What makes a binder fit IsdA? A residue-by-residue walk through one design series

The target is iron-regulated surface determinant protein A (IsdA) from Listeriaceae.

Target sequence: STLSDGIYTIPFVAKKANDDSNSSMQNYFNNPAWLKVKNGKKMVAMTVNDNKTVTALKTTLAGTLQDVKVVSEDKDANTRIVEFEVEDLNQPLAAHVNYEAPFNGSVYKGQADFRYVFDTAK

Starting binder, a minibinder of 87 residues: DLEEKFEKFFLEVIKEAKEGELFDDEKAIRKLIKKKAKKFSPEELEAFKNNYEEFSKKMLEKMKENGYDEEDFNFVFFLFIKYLKSR

The predicted pose of the binder on its target:
Amino acid sequence: STLSDGIYTIPFVAKKANDDSNSSMQNYFNNPAWLKVKNGKKMVAMTVNDNKTVTALKTTLAGTLQDVKVVSEDKDANTRIVEFEVEDLNQPLAAHVNYEAPFNGSVYKGQADFRYVFDTAK
Amino acid sequence: DLEEKFEKFFLEVIKEAKEGELFDDEKAIRKLIKKKAKKFSPEELEAFKNNYEEFSKKMLEKMKENGYDEEDFNFVFFLFIKYLKSR
């Protein structure tokens, strides 16, 4: 893509890792995301809308899952804004999320692989 | 038995959530859970709370046997855990 430098909104869908059905991980992220383009580098930022529940988010860069950058945290709203580089907006982006809740003196933990699919038609 | 009753509950929630395309609508699934959980007595819910790790493992196996995917089960199970926490 040859997008000019700037800040855009970009819609996305969370898809399951292994098929085209929607992932329930969509629930943890506000839509749309922001896209920042600077000198050809594409950075996506989004709100994780349950900061206490979502304990880790990783996205793929150069073939490996890497922790996303935390840009800001709002403990009162229970949100955080994360940022990650996207090499190709036209390809599904493999991601991994960990989530948890304290329960009954212990911690219930879950995780999922999924893919971000960005809507570049805008 | 109690495990079977919970298995039926999770199967019903997951089936209705998939049919209604609710997996991207956490609030809708939470409402469905609250509605269907009315069939459990406080004693049954307490038993689940005290045994949830074992129930999670057994119920995941049963969901896979019925053709439901692990992500969908884990999400519904997590929401049920939050329902129990909020009571």
């Amino acid at each position: 893509s040859t997008l000019s430098d700037g800040i855009y909104t970009i819609p996305f869908v969370a898809k399951k890792a292994n098929d085209d059905s929607n992932s329930s991980m969509q629930n943890y992220f506000n839509n749309p995301a922001w896209l920042k383009v600077k000198n050809g580098k594409k950075m996506v930022a989004m709100t994780v809308n349950d900061n206490k529940t979502v304990t880790a988010l990783k996205t793929t860069l150069a073939g490996t899952l890497q922790d996303v950058k935390v840009v800001s945290e709002d403990k009162d709203a229970n949100t955080r804004i994360v940022e990650f580089e996207v090499e190709d907006l036209n390809q599904p982006l493999a991601a991994h999320v960990n989530y948890e809740a304290p329960f009954n003196g212990s911690v219930y933990k879950g995780q999922a692989d999924f893919r971000y699919v960005f809507d570049t038609a805008k | 038995d109690l495990e079977e009753k919970f298995e039926k509950f999770f199967l019903e929630v997951i089936k209705e959530a998939k049919e209604g395309e609710l997996f991207d609508d956490e609030k809708a699934i939470r409402k469905l859970i609250k509605k269907k959980a009315k069939k459990f007595s406080p004693e049954e819910l307490e038993a689940f709370k005290n045994n949830y790790e074992e129930f999670s493992k057994k119920m995941l196996e049963k969901m896979k046997e019925n053709g439901y995917d692990e992500e969908d089960f884990n999400f519904v199970f997590f929401l049920f855990i939050k329902y129990l926490k909020s009571r």

Every structure and every binding outcome below is a computed inference; none of it has been measured.

1. Should I prioritize F23Y when choosing which binders to make?
Prediction: No, deprioritize it; binding is expected to fall far below that of the starting design, which remains the running best. Position 23 is in a binder loop. Phe23 packs against the target's Ser24, and its backbone hydrogen-bonds to the target's Asn27. Tyr23 keeps the backbone bond but loses the packing, and the binder's neighboring Glu26 stops packing on Asn27. The added hydroxyl probably suits this snug contact poorly.

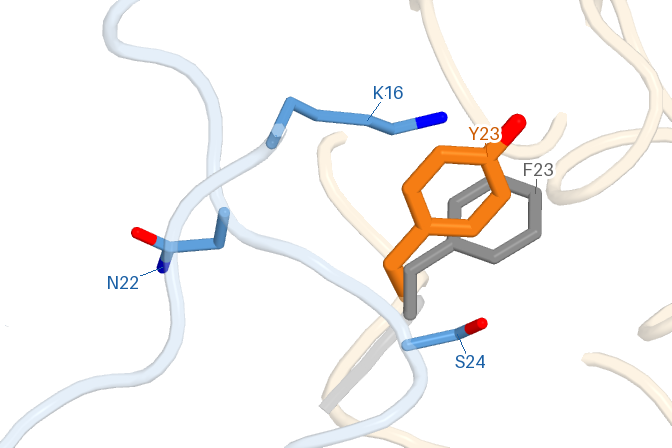
Close-up of F23Y with the target's Lys16, Asn22 and Ser24; the old side chain is gray, the new one orange and the target's residues blue. Here and below, any dashes link polar atoms that lie close in one sampled model; the text goes by what most predictions agree on, which may be fewer bonds.

2. Is the variant carrying K49M and Y52F worse at binding the target than the running best?
Prediction: Yes, it is modelled as worse, so neither mutation is kept. Both positions are in the binder's helix 3. Met49 still packs on the target's Phe103 and keeps its backbone hydrogen bond to Asn104, while Phe52 still packs on Phe103 and Tyr108. The contacts therefore don't explain the drop. The pair removes a positive charge and a hydroxyl, and either loss could matter, but the two were not tested apart.

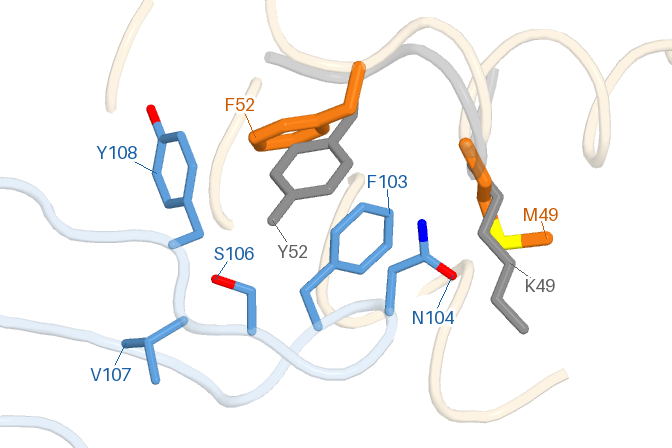
Close-up of K49M and Y52F with the target's Phe103, Asn104, Ser106, Val107 and Tyr108.

3. Can the F77I variant out-bind the running best?
Prediction: No, it falls short by a plain margin, and Phe77 stays. This helix 4 residue of the binder packs on the target's Tyr108, and Ile77 does too. There are even gains elsewhere: the binder's Glu71 now packs on the target's Ala112, and its Lys85 hydrogen-bonds to the backbone of Pro102. These don't make up the difference. A likely reason is that Ile offers Tyr108 a smaller surface with no aromatic ring.

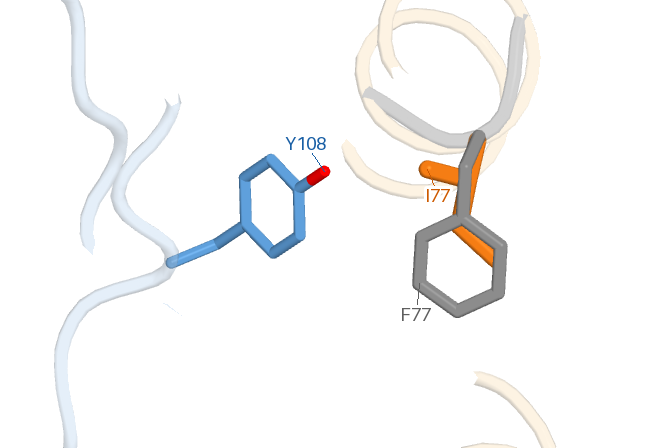
Close-up of F77I with the target's Tyr108.

4. I'm curious, and would appreciate your insight, about whether I81W together with K85I leaves the target bound more firmly than the running best does.
Prediction: No, far less firmly, and the running best is unchanged. Both positions are in the binder's helix 4. Trp81 packs on the target's Phe103 and Tyr108, just as Ile81 does, and residue 85 only grazes this area before and after. The damage appears nearby: Lys49 of the binder loses its backbone hydrogen bond to Asn104, and Leu84 no longer packs on Phe103. Trp's bulk may be crowding its neighbors, though K85I could share the blame.

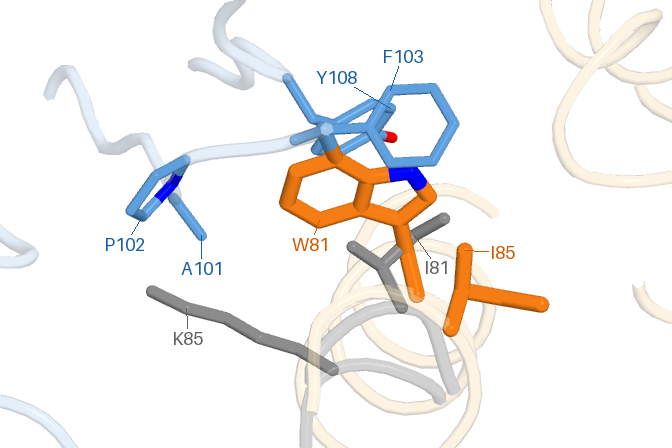
Close-up of I81W and K85I with the target's Ala101, Pro102, Phe103 and Tyr108.

5. Is the D69E variant predicted to bind the target more strongly?
Prediction: No, it appears to bind more weakly, and Asp69 is retained. This binder loop residue packs on the target's Lys16 and forms a salt bridge with it. Glu69 preserves both contacts, since it carries the same negative charge. But its side chain is longer, and it now lies close to the target's Asp19, another negative charge. That repulsion is a plausible cost of the extra reach.

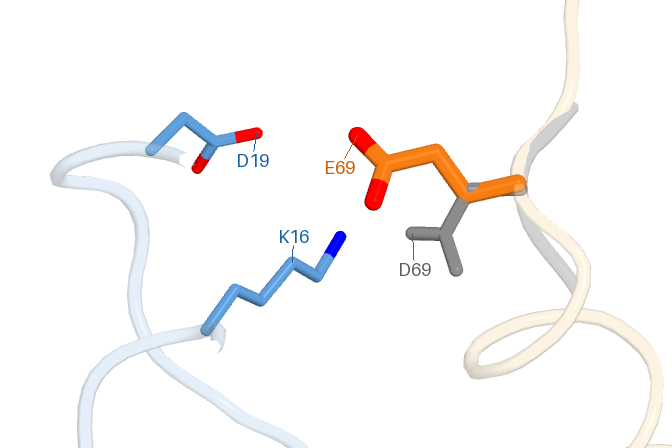
Close-up of D69E with the target's Lys16 and Asp19.

6. What does F75I do to binding?
Prediction: It weakens binding severely, so the design is set aside. Phe75, in the binder's helix 4, packs on three target residues: Ser24, Asn27 and Tyr28. Ile75 reaches only Ser24. The binder's Lys82 picks up packing on the target's Ala101, which is evidently not enough. The simplest inference is that Ile is too small to fill the space the aromatic ring occupies.

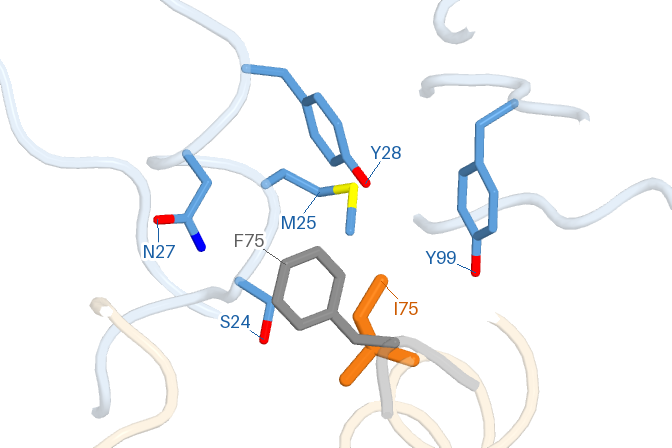
Close-up of F75I with the target's Ser24, Met25, Asn27, Tyr28 and Tyr99.

7. Should I prioritize K82F when choosing which binders to make?
Prediction: No, deprioritize it; binding is expected to fall sharply, and Lys82 stays. This helix 4 lysine of the binder makes a salt bridge with the target's Asp50. Phe82 packs on the target's Ala101 instead, and the binder's Lys85 gains a hydrogen bond to the backbone of Pro102. Phe carries no charge, so Asp50 loses its partner, which probably costs more than the new packing returns.

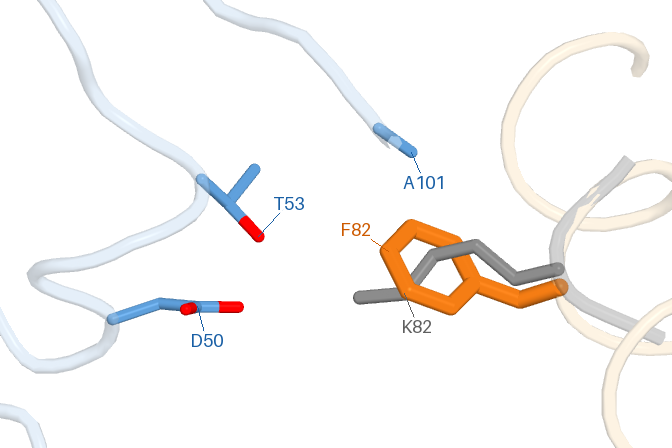
Close-up of K82F with the target's Asp50, Thr53 and Ala101.

8. Is the variant carrying E53P and F78L worse at binding the target than the running best?
Prediction: No, it is modelled as roughly equivalent, and with no gain the starting design is still the one to beat. Residue 53, in the binder's helix 3, has no steady target contact either way. In helix 4, Phe78 packs on the target's Thr53, Tyr99, Glu100, Ala101 and Tyr108, whereas Leu78 keeps only Ala101 and Tyr108. In exchange, the binder's Asn74 packs on Tyr99 and hydrogen-bonds to Tyr108, and Glu71 packs on Ala112. Proline often disturbs helices, so one mutation may be masking the other's effect.

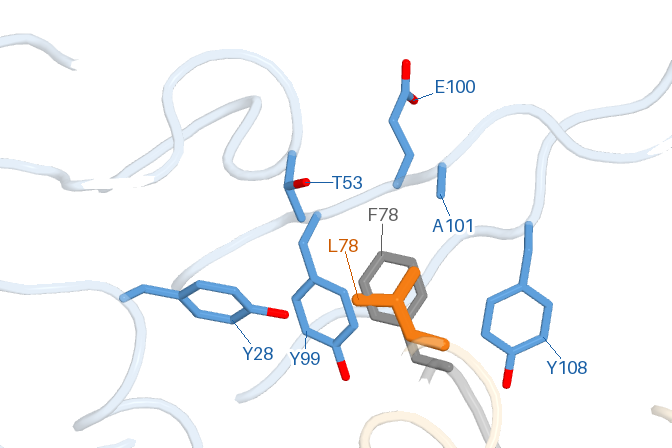
Close-up of F78L with the target's Tyr28, Thr53, Tyr99, Glu100, Ala101 and Tyr108.

9. Can the E71L variant out-bind the running best?
Prediction: No, it falls far short, and Glu71 is kept. In the binder's helix 4, Glu71 packs on the target's Lys16 and Ser23 and hydrogen-bonds to Ser23 and Ser24, including the backbone of Ser24. The model of the Leu71 variant is too uncertain for its contacts to be read. Still, Leu can neither form those side-chain hydrogen bonds nor offer Lys16 a negative charge, which fits the size of the loss.

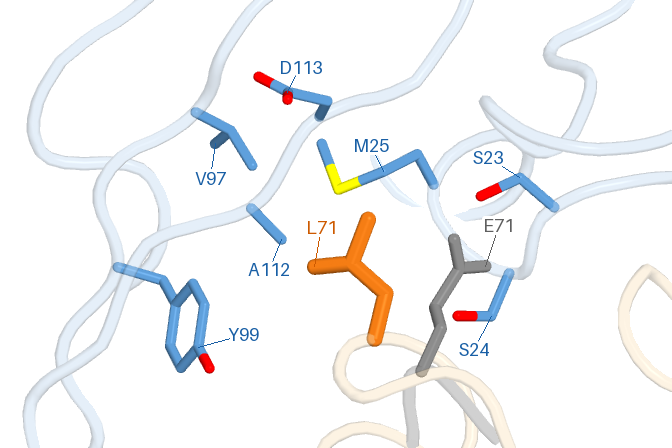
Close-up of E71L with the target's Ser23, Ser24, Met25, Val97, Tyr99, Ala112 and Asp113.

10. I'm curious, and would appreciate your insight, about whether D72Y leaves the target bound more firmly than the running best does.
Prediction: No, far less firmly, and Asp72 remains. This residue of the binder's helix 4 forms a salt bridge with the target's Lys16. With Tyr72 the complex can't be placed reliably, so there are no new contacts to interpret. What is certain is that Tyr brings no negative charge to pair with Lys16, and that is the likeliest source of trouble.

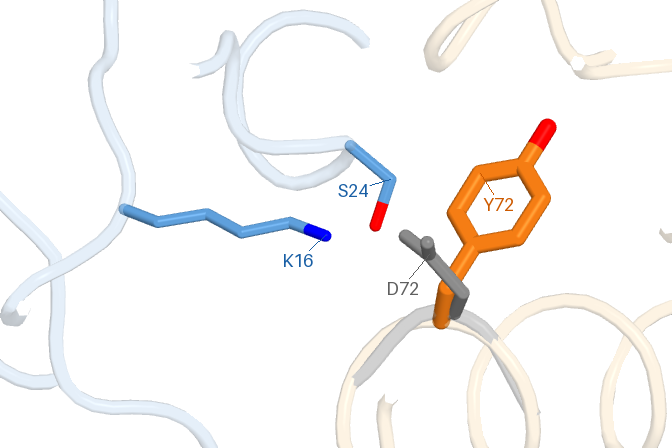
Close-up of D72Y, laid onto the earlier design's pose, with the target's Lys16 and Ser24.

11. Is the N74I variant predicted to bind the target more strongly?
Prediction: No, it appears to bind much more weakly, and Asn74 stays. In the binder's helix 4, Asn74 makes only slight contact with the target's Tyr99. Ile74 packs on both Tyr99 and Tyr108, and three new hydrogen bonds form elsewhere, from the binder's Asp24, Tyr52 and Glu53. Yet Glu71 loses its hydrogen bonds to the target's Ser24 and its packing on Ser23. Greasy contact at 74 seems a poor trade for that polar anchor.

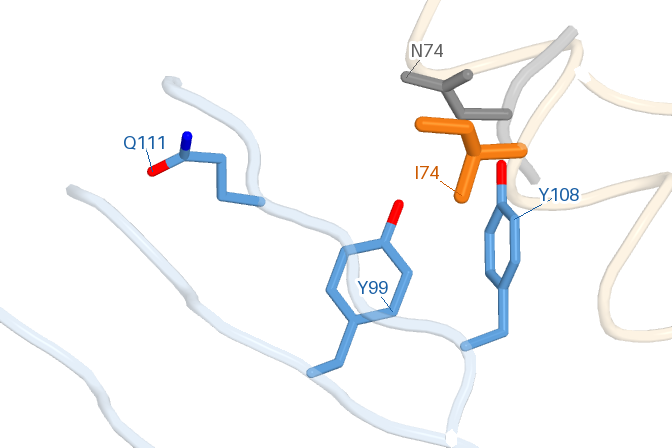
Close-up of N74I with the target's Tyr99, Tyr108 and Gln111.

12. What does F55Y together with F78L do to binding?
Prediction: It strengthens binding by a plain margin, so both mutations are carried forward in a new running best. Residue 55, in the binder's helix 3, has no steady target contact before or after. Leu78, in helix 4, packs on the target's Tyr99, Ala101 and Tyr108, giving up Thr53 and Glu100. Around them, the binder's Tyr52 hydrogen-bonds to the backbone of Phe103, Glu53 hydrogen-bonds to Ser106, and Glu71 packs on Met25. The smaller Leu may let the helices settle better, but the gain can't be assigned to either mutation.

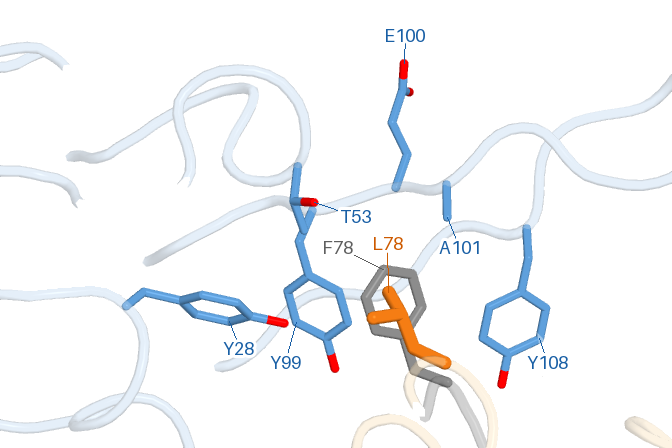
Close-up of F78L with the target's Tyr28, Thr53, Tyr99, Glu100, Ala101 and Tyr108.

13. Should I prioritize R87Q when choosing which binders to make?
Prediction: No particular reason; binding is expected to be about the same, and Arg87 stays in the running best. This is the binder's last residue, in a loop, and neither Arg nor Gln touches the target steadily. Removing a positive charge this far from the interface would be expected to matter little.

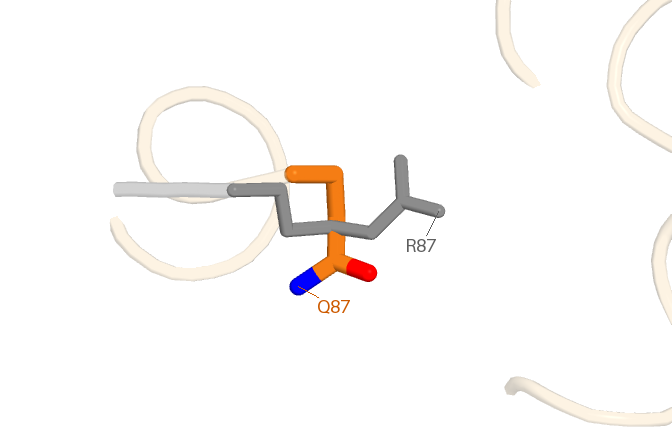
Close-up of R87Q, with no target residue near enough to be drawn.

14. Is the E53L variant worse at binding the target than the running best?
Prediction: No, it is modelled as plainly better, and E53L joins F55Y and F78L in the new running best. In the binder's helix 3, Glu53 hydrogen-bonds to the target's Ser106. Leu53 gives that up and packs on Tyr108. Nearby, the binder's Asn50 gains a hydrogen bond to Asn104, and Ser56 also packs on Tyr108. E53L was made alone, so the gain belongs to it, probably because a greasy side chain suits the face of an aromatic residue.

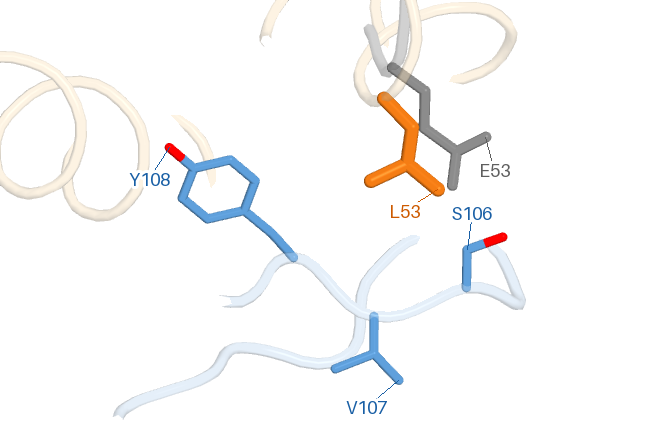
Close-up of E53L with the target's Ser106, Val107 and Tyr108.

15. Can the variant carrying K49R and I81L out-bind the running best?
Prediction: No, it falls short, and both mutations are dropped. In helix 3 of the binder, Arg49 repeats Lys49's packing on the target's Phe103 and its backbone bond to Asn104. In helix 4, Leu81 packs on Phe103 and Tyr108 as Ile81 does. The losses are at their neighbors: Asn50 drops its hydrogen bond to Asn104, and Leu53 and Leu78 stop packing on Tyr108. Even similar side chains may shift this packed region, though which one does so is unclear.

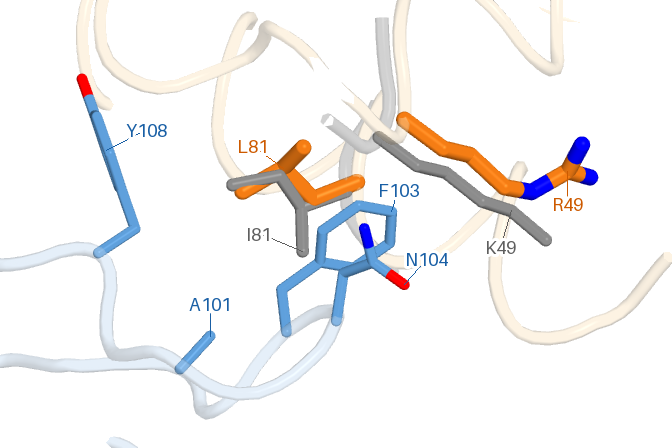
Close-up of K49R and I81L with the target's Ala101, Phe103, Asn104 and Tyr108.

16. I'm curious, and would appreciate your insight, about whether D25E together with K82E leaves the target bound more firmly than the running best does.
Prediction: No, far less firmly, and the running best stands. Residue 25, in a binder loop, barely meets the target's Asn27 in either form. In helix 4, Lys82 makes a salt bridge with the target's Asp50 and a hydrogen bond to Thr53. Glu82 loses both and sets a negative charge beside Asp50. That charge reversal is the likely main problem, although D25E was not tested separately.

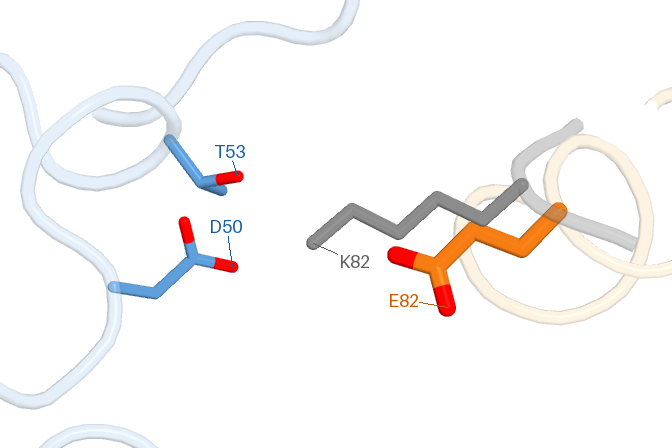
Close-up of K82E with the target's Asp50 and Thr53.

17. Is the variant carrying D25N and F73L predicted to bind the target more strongly?
Prediction: No, it appears to bind far more weakly, and neither mutation is kept. Asn25, in a binder loop, grazes the target's Asn27 much as Asp25 does. Phe73, in helix 4, lightly touches Tyr108, and Leu73 loses even that. The larger changes are indirect: the binder's Phe23 stops packing on Ser24, Leu53 stops packing on Tyr108, and Asn50 loses its bond to Asn104. Swapping Phe73 for a smaller residue may loosen the binder itself, but that is only a guess.

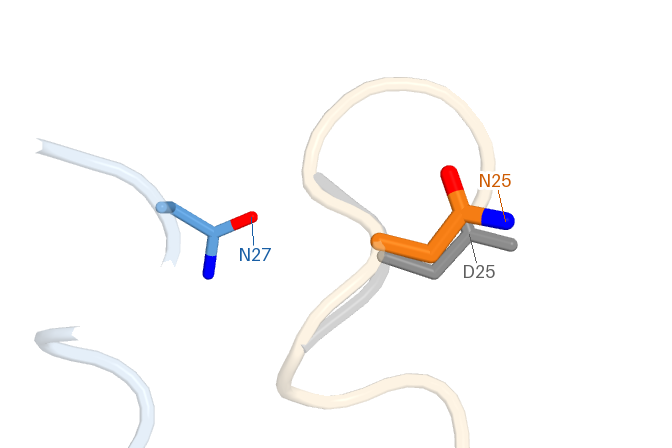
Close-up of D25N with the target's Asn27.

18. What does D72Y do to binding, now that it is made in the improved running best?
Prediction: It weakens binding greatly, so Asp72 stays. This time the pose can be read. Tyr72, in the binder's helix 4, packs on the target's Ser24, but the salt bridge to Lys16 is gone. The binder's Phe23 also loses its packing on Ser24, and Glu26 its packing on Asn27. A bulky, uncharged ring seems both to abandon Lys16 and to disturb the contacts around it.

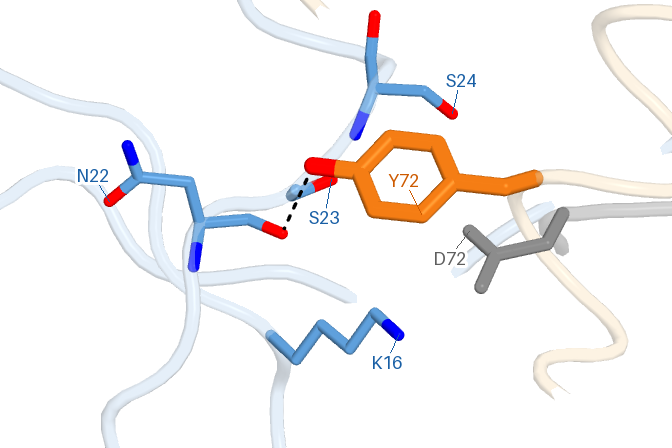
Close-up of D72Y with the target's Lys16, Asn22, Ser23 and Ser24.

19. Should I prioritize E71K with I81V when choosing which binders to make?
Prediction: No, deprioritize the pair; binding is expected to fall drastically, and the running best is unchanged. Both positions are in the binder's helix 4. Glu71 packs on the target's Lys16, Ser23, Met25 and Ala112 and hydrogen-bonds to Ser23 and Ser24, while Ile81 packs on Phe103 and Tyr108. The variant's pose is too uncertain to show what replaces these contacts. Lys71 would put a positive charge near Lys16, a probable cause, but I81V may contribute.

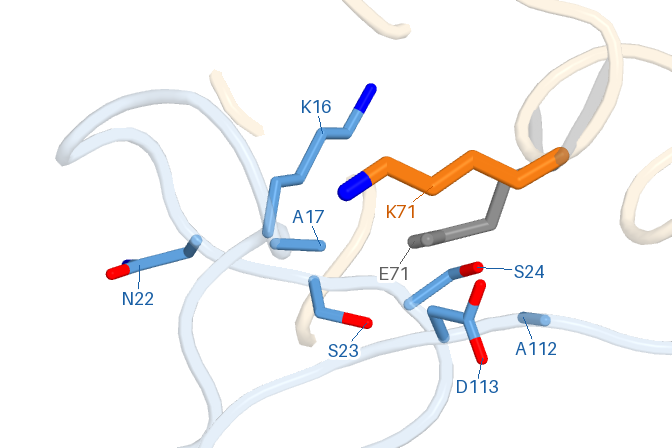
Close-up of E71K, laid onto the earlier design's pose, with the target's Lys16, Ala17, Asn22, Ser23, Ser24, Ala112 and Asp113.

The overall best is the design from the fourteenth trial, which carries E53L, F55Y and F78L and is predicted to bind far better than the starting design.

Final binder sequence: DLEEKFEKFFLEVIKEAKEGELFDDEKAIRKLIKKKAKKFSPEELEAFKNNYLEYSKKMLEKMKENGYDEEDFNFVFLLFIKYLKSR

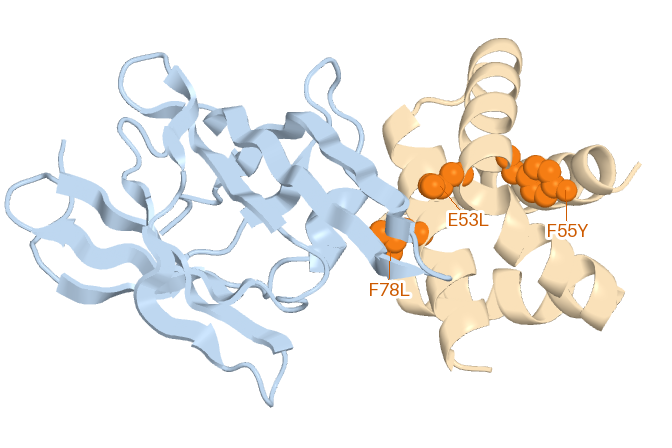
The whole final complex, with the target in pale blue, the binder in pale orange and the side chains that differ from the start as orange spheres.

What this target wants from a binder

The predictions favor negative charge facing the target's Lys16. Asp69 and Asp72 form salt bridges there, and Glu71 adds hydrogen bonds to Ser23 and Ser24. Length matters as well as charge: Glu at 69 keeps the salt bridge but comes close to Asp19. Avoid uncharged residues at 71 and 72, and probably a positive one at 71.

At Asp50 the preference reverses. Lys82 is favored; Phe fares far worse, and so does Glu, though Glu came with a second mutation.

Around Ser24, Asn27 and Tyr28, the predictions favor Phe at 23 and 75. An added hydroxyl at 23 or a smaller side chain at 75 is costly.

Tyr108 and Phe103 want a well-fitted, mostly greasy surface: Phe77, Leu53 and Ile81, with Tyr52 adding a hydrogen bond to the backbone of Phe103. Leu53 is the clearest improvement. Trp, Leu and Val at 81 all did worse, but always alongside another mutation, so the case for Ile is suggestive. The same caution applies to keeping Lys49 and Tyr52. Leu78 looks good in company with F55Y, but its own share is unknown.

Greasy is not better everywhere. Asn74 is favored over Ile, even though Ile touches more of the target's aromatic residues. Before accepting any new contact, check whether its neighbors keep theirs.